The starting design was an 88-residue helical minibinder, modelled against a protein of the SMI1/KNR4 family (SUKH-1) from Oceanospirillales. All structures and outcomes described here came from model predictions, and none from experiment.

Target sequence: MNKEFREYLELHINELYSLEGKSFKTRIFSSLEKAIPDSTLEITEVFTSDELEQVWKNFDSHTSELGIAPIAEFYGNMVLCLGHERNNFGKVYYFDFDFGCIGLCDSLSEFSAHVQEG

Starting design: MLRELLAEVKEISRSARDGADLGAKIRAFRAKHPDGLLIVHRAIKGDSRAEAAFRALRRFALLGAMDPKSSSSREELKEIQRKVEEAL

Backbone model:
Amino acid sequence: MNKEFREYLELHINELYSLEGKSFKTRIFSSLEKAIPDSTLEITEVFTSDELEQVWKNFDSHTSELGIAPIAEFYGNMVLCLGHERNNFGKVYYFDFDFGCIGLCDSLSEFSAHVQEG
Amino acid sequence: MLRELLAEVKEISRSARDGADLGAKIRAFRAKHPDGLLIVHRAIKGDSRAEAAFRALRRFALLGAMDPKSSSSREELKEIQRKVEEAL
Repeated sequence: MNKEFREYLELHINELYSLEGKSFKTRIFSSLEKAIPDSTLEITEVFTSDELEQVWKNFDSHTSELGIAPIAEFYGNMVLCLGHERNNFGKVYYFDFDFGCIGLCDSLSEFSAHVQEG
Repeated sequence: MLRELLAEVKEISRSARDGADLGAKIRAFRAKHPDGLLIVHRAIKGDSRAEAAFRALRRFALLGAMDPKSSSSREELKEIQRKVEEAL
């Protein structure tokens, strides 16, 4: 994972950790509502810095061409991701081994605002 | 509903042969019970042993789904299965 992305995560680390335990209806993101069977998701855990490296290593074999990096867990096979490449930097995604990669919004701040309101 | 969901999670844990198998069984459970994982997660809040066991199961499913060839995982899986059986 490149230095620019790691610095971005450190800059937003408090906002990121504030998401832990938050739940939201999948309908607040129409692309998500249409794609997955779940009606509600909860961010069960935001990955710690110690966990991130191992998660990225293990996850990369499935998602390296997508340019996304997992940053939080819903329930095992379902993760919240951020874009880390030039064309998608900071964009927020849902990833699921069954349903693939689903764009949610353009920034962590936008995502946080939707989830924290709801 | 909760007794059924918990019984199914325990069966998934007990029957899983490796991380990839566990991941596949978790996906099937989710298809059968769309909000079932959330219901279990919320039902066990406050029970630190159940929370730890379910977290370990989810993480093993996540890692095994990403890297099914991990050779260190058999003893880890046995320990997770024991924790789930005892705590859930």

The binder lay across an acidic surface. From its helix 2, Arg27 paired with target Asp98, and Arg30 with target Asp38 and Asp96. Helix 3 crossed the target strand bearing Thr40, Glu42 and Thr44. Helix 4 brought arginines to target Glu45, Glu51 and Glu73, and nonpolar side chains to a patch around target Phe59 and Phe97. Each step mutated the best design so far, called the reference, and was compared with it. Mutations always refer to the binder.

In step 1, the p.Pro34Gln, p.Arg42His and p.Lys45Arg variant was predicted to bind the target far worse. Binder Pro34 had rested on target Pro37, while binder Arg42 and Lys45 both paired with target Glu42. Arginine preserves lysine's charge, but histidine is shorter than arginine and mostly neutral, and glutamine loosens a loop that proline stiffens. The variant could not be placed reliably, so its contacts were unknown.

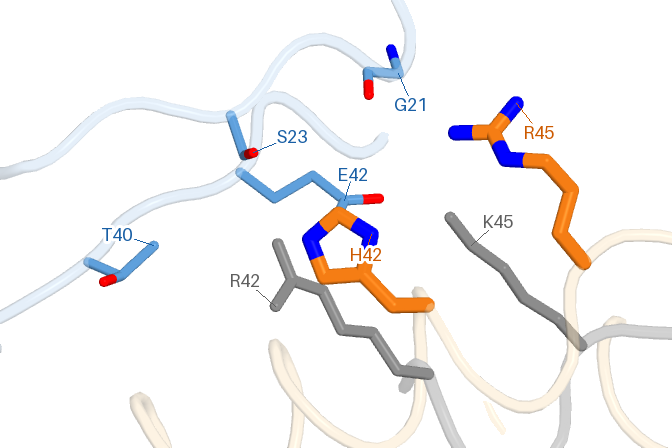
The p.Lys45Arg and p.Arg42His mutations overlaid on the reference pose near target Ser23 and Glu42, with old side chains gray, new ones orange and target residues blue. Here and below, any dashes link polar atoms that lie close in one sampled model; some don't hold up in repeat predictions, and the text doesn't count them.

In step 2, with p.Leu38Ala, p.Arg42His and p.Arg55Leu, the reference was expected to remain by far the better binder. Binder Leu38 had covered target Thr40, Glu42 and Tyr75, and binder Arg55 had paired with target Glu45. No dependable pose emerged. Removing nonpolar bulk and positive charge together plausibly weakened the fit to this acidic face.

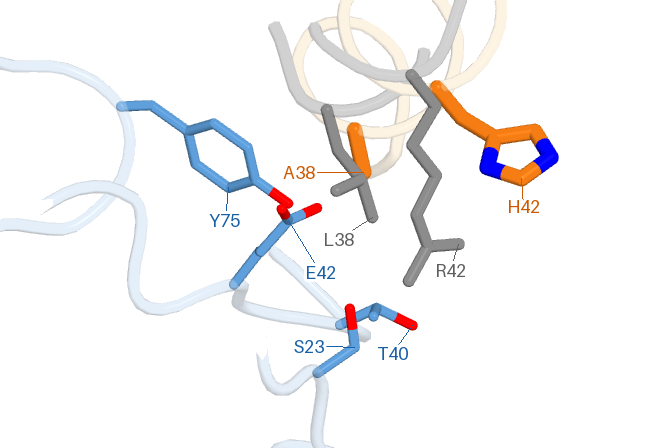
The p.Leu38Ala and p.Arg42His mutations beside target Ser23, Thr40, Glu42 and Tyr75.

Step 3, p.Arg27Lys, p.Pro34Gly and p.Asp35Ala, was flagged for a large predicted loss of affinity. Lysine could in principle preserve the salt bridge to target Asp98. However, alanine cannot make the side-chain hydrogen bonds that binder Asp35 made to target Ser39, and glycine makes a loop more flexible. With the pose uncertain, these remained possible explanations only.

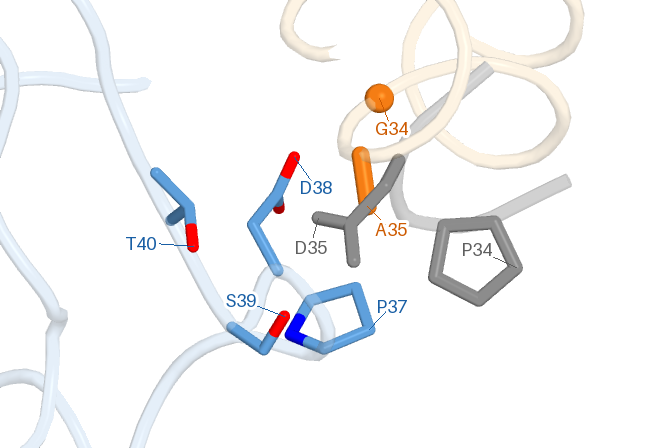
The p.Asp35Ala and p.Pro34Gly mutations overlaid on the reference pose near target Pro37, Asp38 and Ser39.

In step 4, the p.Asp35Val, p.Ala61Gln and p.Leu62His variant was computed to bind much more weakly. Binder Leu62 had sat against target Asn77 and Val79, with Ala61 just grazing Asn77. Larger or more polar groups may have fitted poorly there, and valine removed the hydrogen-bonding side chain at 35. The model found no convincing placement.

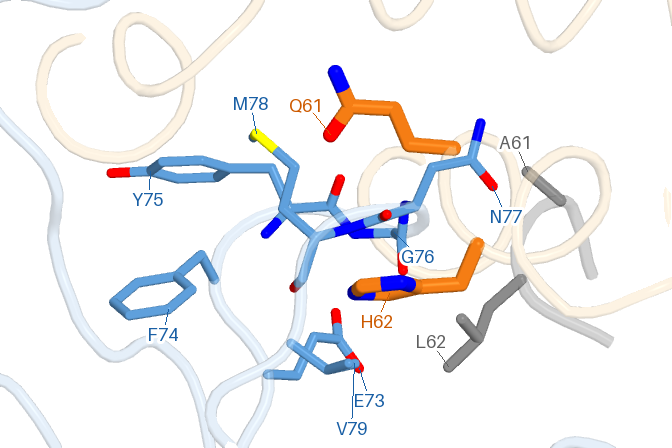
The p.Leu62His and p.Ala61Gln mutations overlaid on the reference pose near target Gly76, Asn77 and Val79.

Step 5 combined p.Pro34Leu, p.Arg58Gln and p.Arg59Lys, and the reference stayed far ahead in predicted binding. Binder Arg58 had engaged target Thr44, Glu73 and Tyr75, and binder Arg59 had reached target Glu45, Glu51 and Glu73. Glutamine has no charge, and lysine cannot spread hydrogen bonds as widely as arginine. That may have mattered, though the pose was unresolved and the loop had changed too.

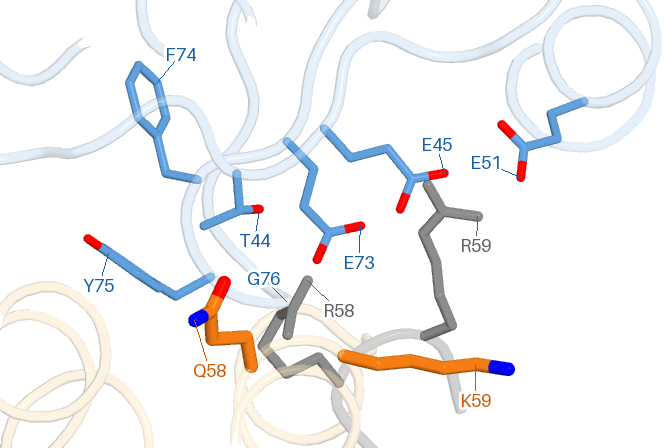
The p.Arg59Lys and p.Arg58Gln mutations overlaid on the reference pose near target Glu45, Glu51, Glu73 and Tyr75.

For step 6, p.Leu38Asn, p.Arg55Gln and p.Asp67Glu, the prediction flagged a loss of affinity. Binder Asp67 had only brushed target Asn58, and glutamate kept its charge. The likelier costs were a small polar group facing target Tyr75 and the removal of the charge facing target Glu45, but no trustworthy pose was available to check this.

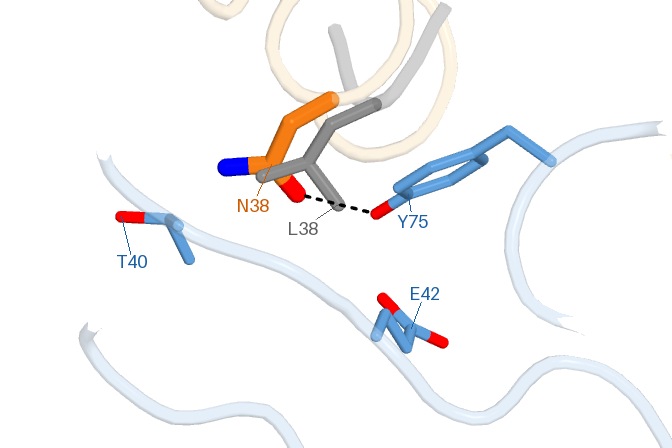
The p.Leu38Asn mutation beside target Thr40, Glu42 and Tyr75.

In step 7, the p.Asp35His, p.Leu62Ile and p.Asp67Tyr variant was predicted to bind far worse, and its position on the target was unclear. Isoleucine is as nonpolar as leucine but branches nearer the backbone, which could disturb helix 4 or its fit against target Asn77 and Val79. Histidine might equally have upset the hydrogen bonds to target Ser39.

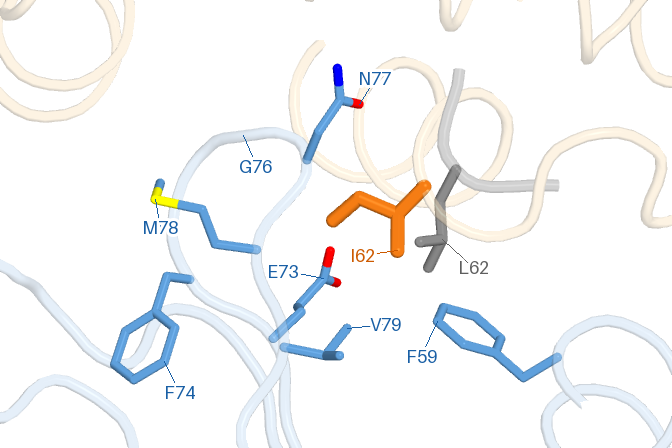
The p.Leu62Ile mutation near target Phe59, Gly76, Asn77 and Val79.

In step 8, p.Arg27Gln, p.Arg30Asn and p.Leu38His left the reference much the stronger predicted binder. The arginine replacements removed the charges facing target Asp38, Asp96 and Asp98, while histidine altered the surface offered to target Tyr75. No reliable pose was found, and the effects could not be separated.

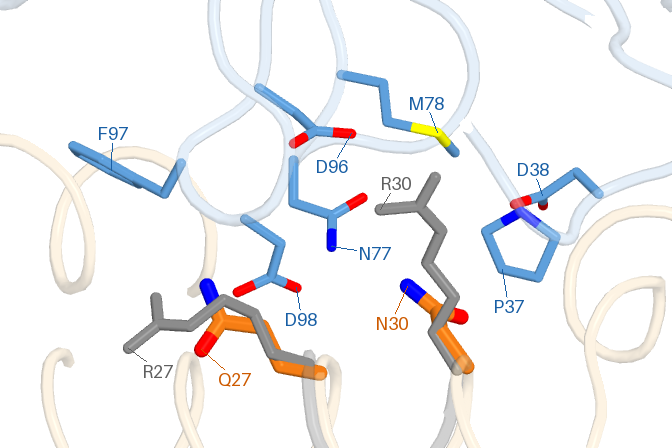
The p.Arg30Asn and p.Arg27Gln mutations near target Asp38, Met78, Asp96 and Asp98.

Step 9, p.Arg30Leu alone, drew a flag for a large predicted affinity loss. Besides its salt bridges to target Asp38 and Asp96, binder Arg30 had hydrogen-bonded to target Tyr94 and lain against Met78 and Phe99. Leucine offers nonpolar surface but neither the reach nor the charged tip. This mutation was enough to leave the binder without a credible pose, suggesting that Arg30 was an anchor.

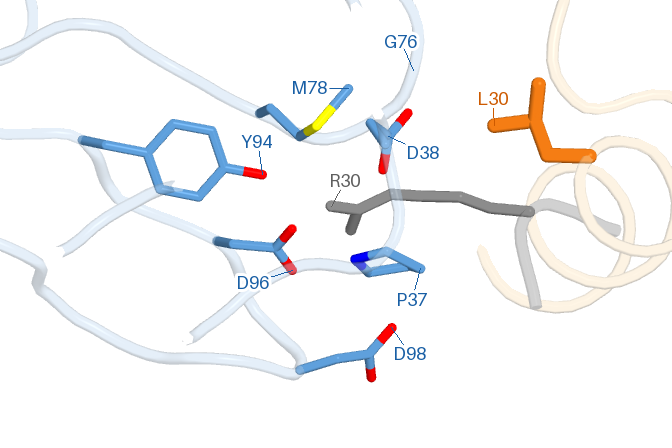
The p.Arg30Leu mutation among target Asp38, Met78, Tyr94 and Asp96.

In step 10, the p.Arg59Asn variant was modelled as a weaker binder. Arginine had bridged target Glu45, Glu51 and Glu73 and touched Phe47, whereas the short, neutral asparagine made no lasting contact. Elsewhere, binder Arg30 gained a salt bridge to target Asp98, but binder Gly23 lost its backbone hydrogen bond to target Asn77 and binder Leu62 left target Val79. The glutamate cluster appeared to favor a long, positive partner.

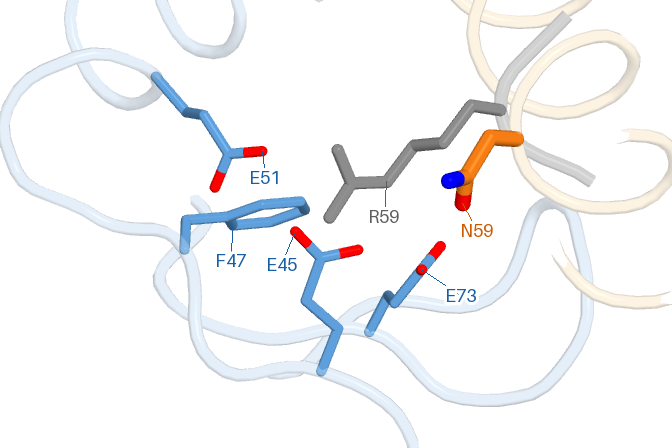
The p.Arg59Asn mutation facing target Glu45, Phe47, Glu51 and Glu73.

In step 11, with p.Arg27Gln, p.Leu62Ala and p.Met66Arg, the reference was expected to bind far better than the variant. Binder Met66 had nestled against target Asn58, Phe59 and Phe97. Putting a charge beside those rings, shrinking Leu62 and neutralizing the partner of target Asp98 could each have been costly. The pose was too uncertain to say which.

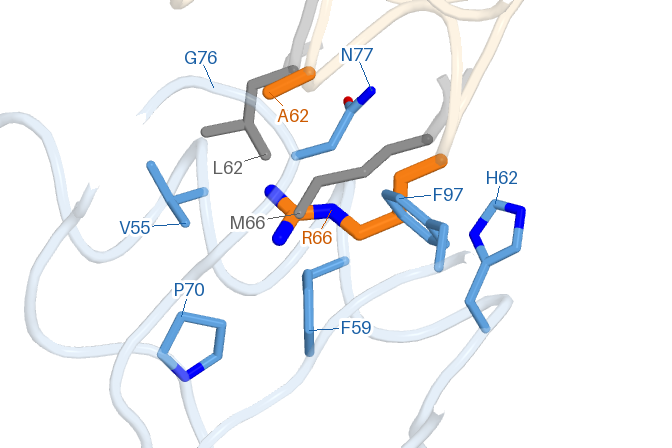
The p.Leu62Ala and p.Met66Arg mutations overlaid on the reference pose near target Phe59, Asn77 and Phe97.

Step 12, p.Ala31Arg, was flagged for a large predicted gain in affinity. Alanine had made no persistent contact, but arginine reached from helix 2 to form a salt bridge with target Asp98. Binder Arg27, a turn away, also settled against target Asn77 and Phe97. As the only mutation, it earned the credit, probably by adding a complementary charge without sacrificing an existing one. This variant became the reference.

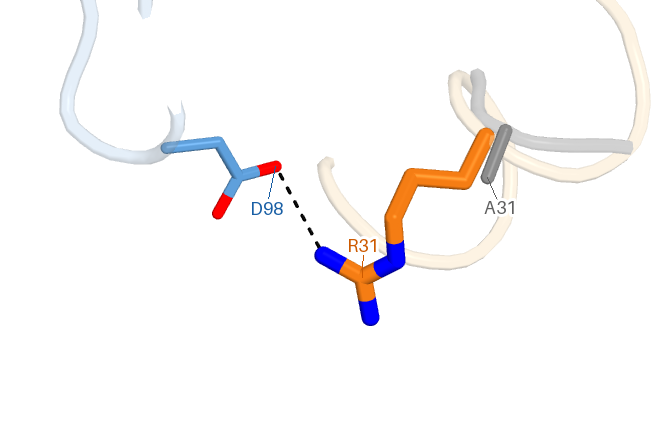
The p.Ala31Arg mutation beside target Asp98.

In step 13, the p.Ile26Leu, p.Leu63Trp and p.Arg74Glu variant was predicted to bind better. Binder Leu63 had touched target Val55 and made a backbone hydrogen bond to Asn58; the broader tryptophan spread over target Gln54, Val55 and Asn58. Neither Leu26 nor Glu74 held a steady contact, making tryptophan the likeliest contributor, though it was not tested alone. Binder Arg27 and Met66 gained hydrogen bonds to target Asn77 and His62, respectively, while some contacts with target Glu51, Val79 and Phe97 lapsed. All three mutations were carried forward.

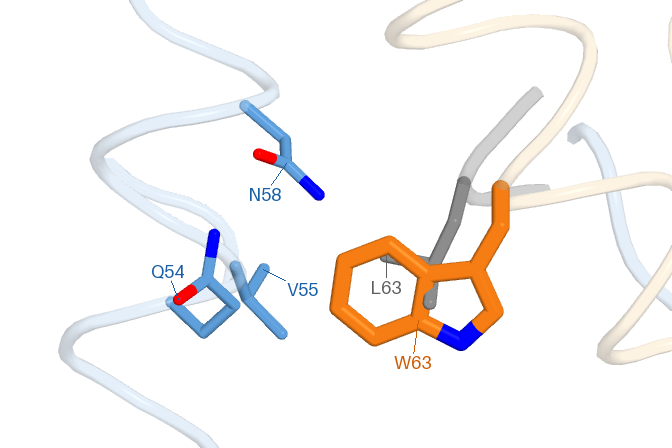
The p.Leu63Trp mutation against target Gln54, Val55 and Asn58.

Step 14 introduced p.Ser13Val, p.Leu38Arg and p.Phe60Met, and the variant outperformed the reference in predicted binding. Binder residues 13 and 60 had no regular target contact before or after. Arg38 kept leucine's contacts with target Thr40 and Tyr75 but lost that with Glu42, forming no salt bridge. Its long stem may have stood in for leucine while its charge suited the acidic surroundings.

Binder Arg42 also gained a hydrogen bond to the backbone of target Gly118, and binder Arg58 lay against target Thr44 and Gly76. The links from binder Arg27 to target Asn77 by hydrogen bond and from binder Arg59 to target Glu73 were lost. No single mutation could be credited, and all three entered the reference.

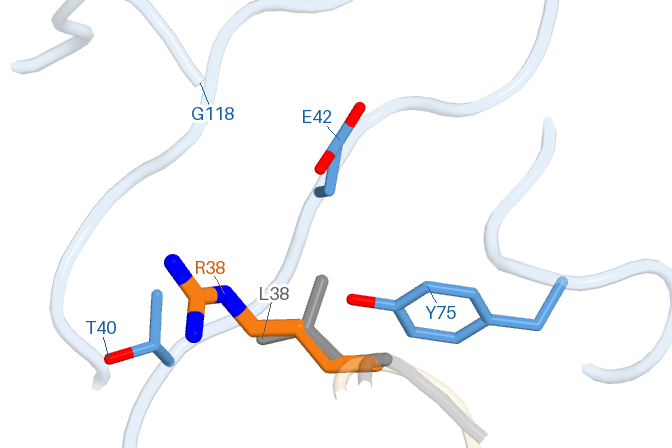
The p.Leu38Arg mutation near target Thr40, Glu42, Tyr75 and Gly118.

Step 15, p.Arg30Lys, p.Asp35Ser and p.Arg55Thr, raised a flag for a steep predicted drop in affinity, with no secure pose. Lysine kept the charge at 30 but lacked the flat, branched tip that had engaged target Asp38, Tyr94 and Asp96. Serine might have missed target Ser39 and Thr40, and threonine could not form a salt bridge with target Glu45. The step therefore did not show whether lysine alone would be tolerated.

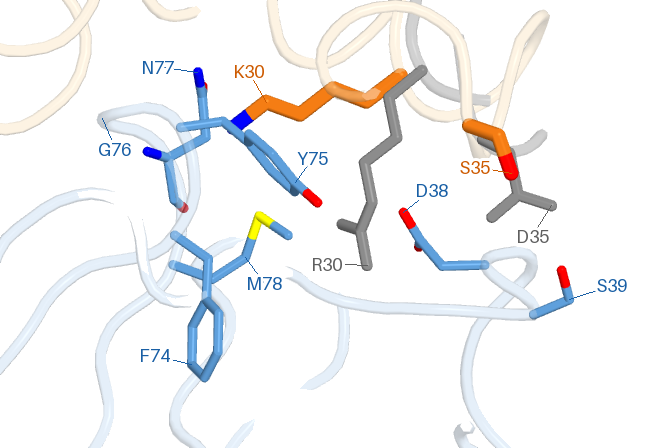
The p.Arg30Lys and p.Asp35Ser mutations overlaid on the reference pose near target Asp38, Ser39 and Met78.

In step 16, the p.Leu26Arg, p.Arg42His and p.Arg58Glu variant was computed to bind far worse. The pose shifted. Binder Arg26 now reached target Gly76 and Asp98, but binder Arg31 lost its salt bridge to Asp98. Binder His42 held target Glu42 by a hydrogen bond in place of a salt bridge. Binder Glu58 touched only target Gly76, giving up Thr44, Tyr75, Glu45 and Glu73. Charge reversal beside those glutamates was a likely cost, which the new contacts did not offset.

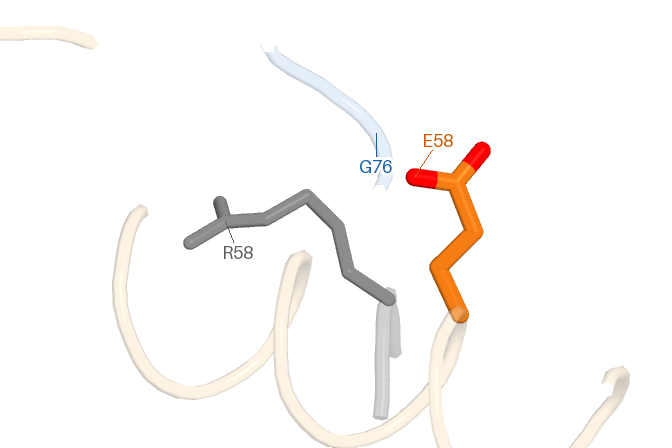
The p.Arg58Glu mutation beside target Gly76, with the reference binder overlaid on the variant's pose.

In step 17, p.Leu26Met, p.Arg31Gln and p.Pro34Gln left the reference far superior in predicted binding. Binder Leu26 had scarcely met the target, but the glutamines removed the Arg31 charge facing target Asp98 and the proline resting on target Pro37. The variant had no dependable pose, though the result was consistent with the benefit of Arg31 in step 12.

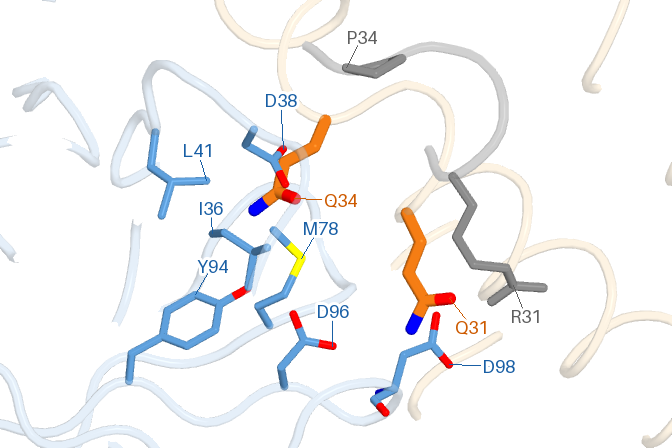
The p.Pro34Gln and p.Arg31Gln mutations overlaid on the reference pose near target Ile36, Asp38, Asp96 and Asp98.

The best design overall was thus that of step 14, carrying p.Ser13Val, p.Ile26Leu, p.Ala31Arg, p.Leu38Arg, p.Phe60Met, p.Leu63Trp and p.Arg74Glu. It was predicted to bind far better than the start, with a confidently modelled interface.

Final design: MLRELLAEVKEIVRSARDGADLGAKLRAFRRKHPDGLRIVHRAIKGDSRAEAAFRALRRMALWGAMDPKSSSSEEELKEIQRKVEEAL

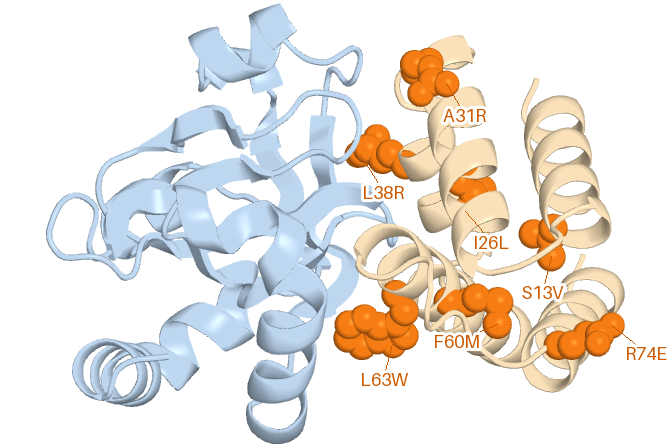
The whole final complex, with the target pale blue, the binder pale orange and side chains differing from the start as orange spheres.

Taken together, the predictions favored long, positive side chains against this target's acidic groups. Single mutations gave the clearest evidence: binder Arg30 at target Asp38 and Asp96, Arg31 at target Asp98, and Arg59 at the glutamates around target Glu51. Combined mutations supported, less directly, keeping binder Arg27 by target Asp98, Arg42 by target Glu42, and Arg55 and Arg58 by target Glu45.

The favored design also laid the long side chain of binder Arg38 over target Thr40 and Tyr75, nonpolar Leu62 and Met66 by target Phe97, and bulky Trp63 on target Val55. It kept the binder's Pro34 and Asp35 loop against target Pro37 and Ser39, despite the like charge of target Asp38 nearby. The predictions argued against shortening, neutralizing or reversing the interface arginines and, more tentatively, against remodelling that loop or putting small or polar residues at binder positions 62 and 66.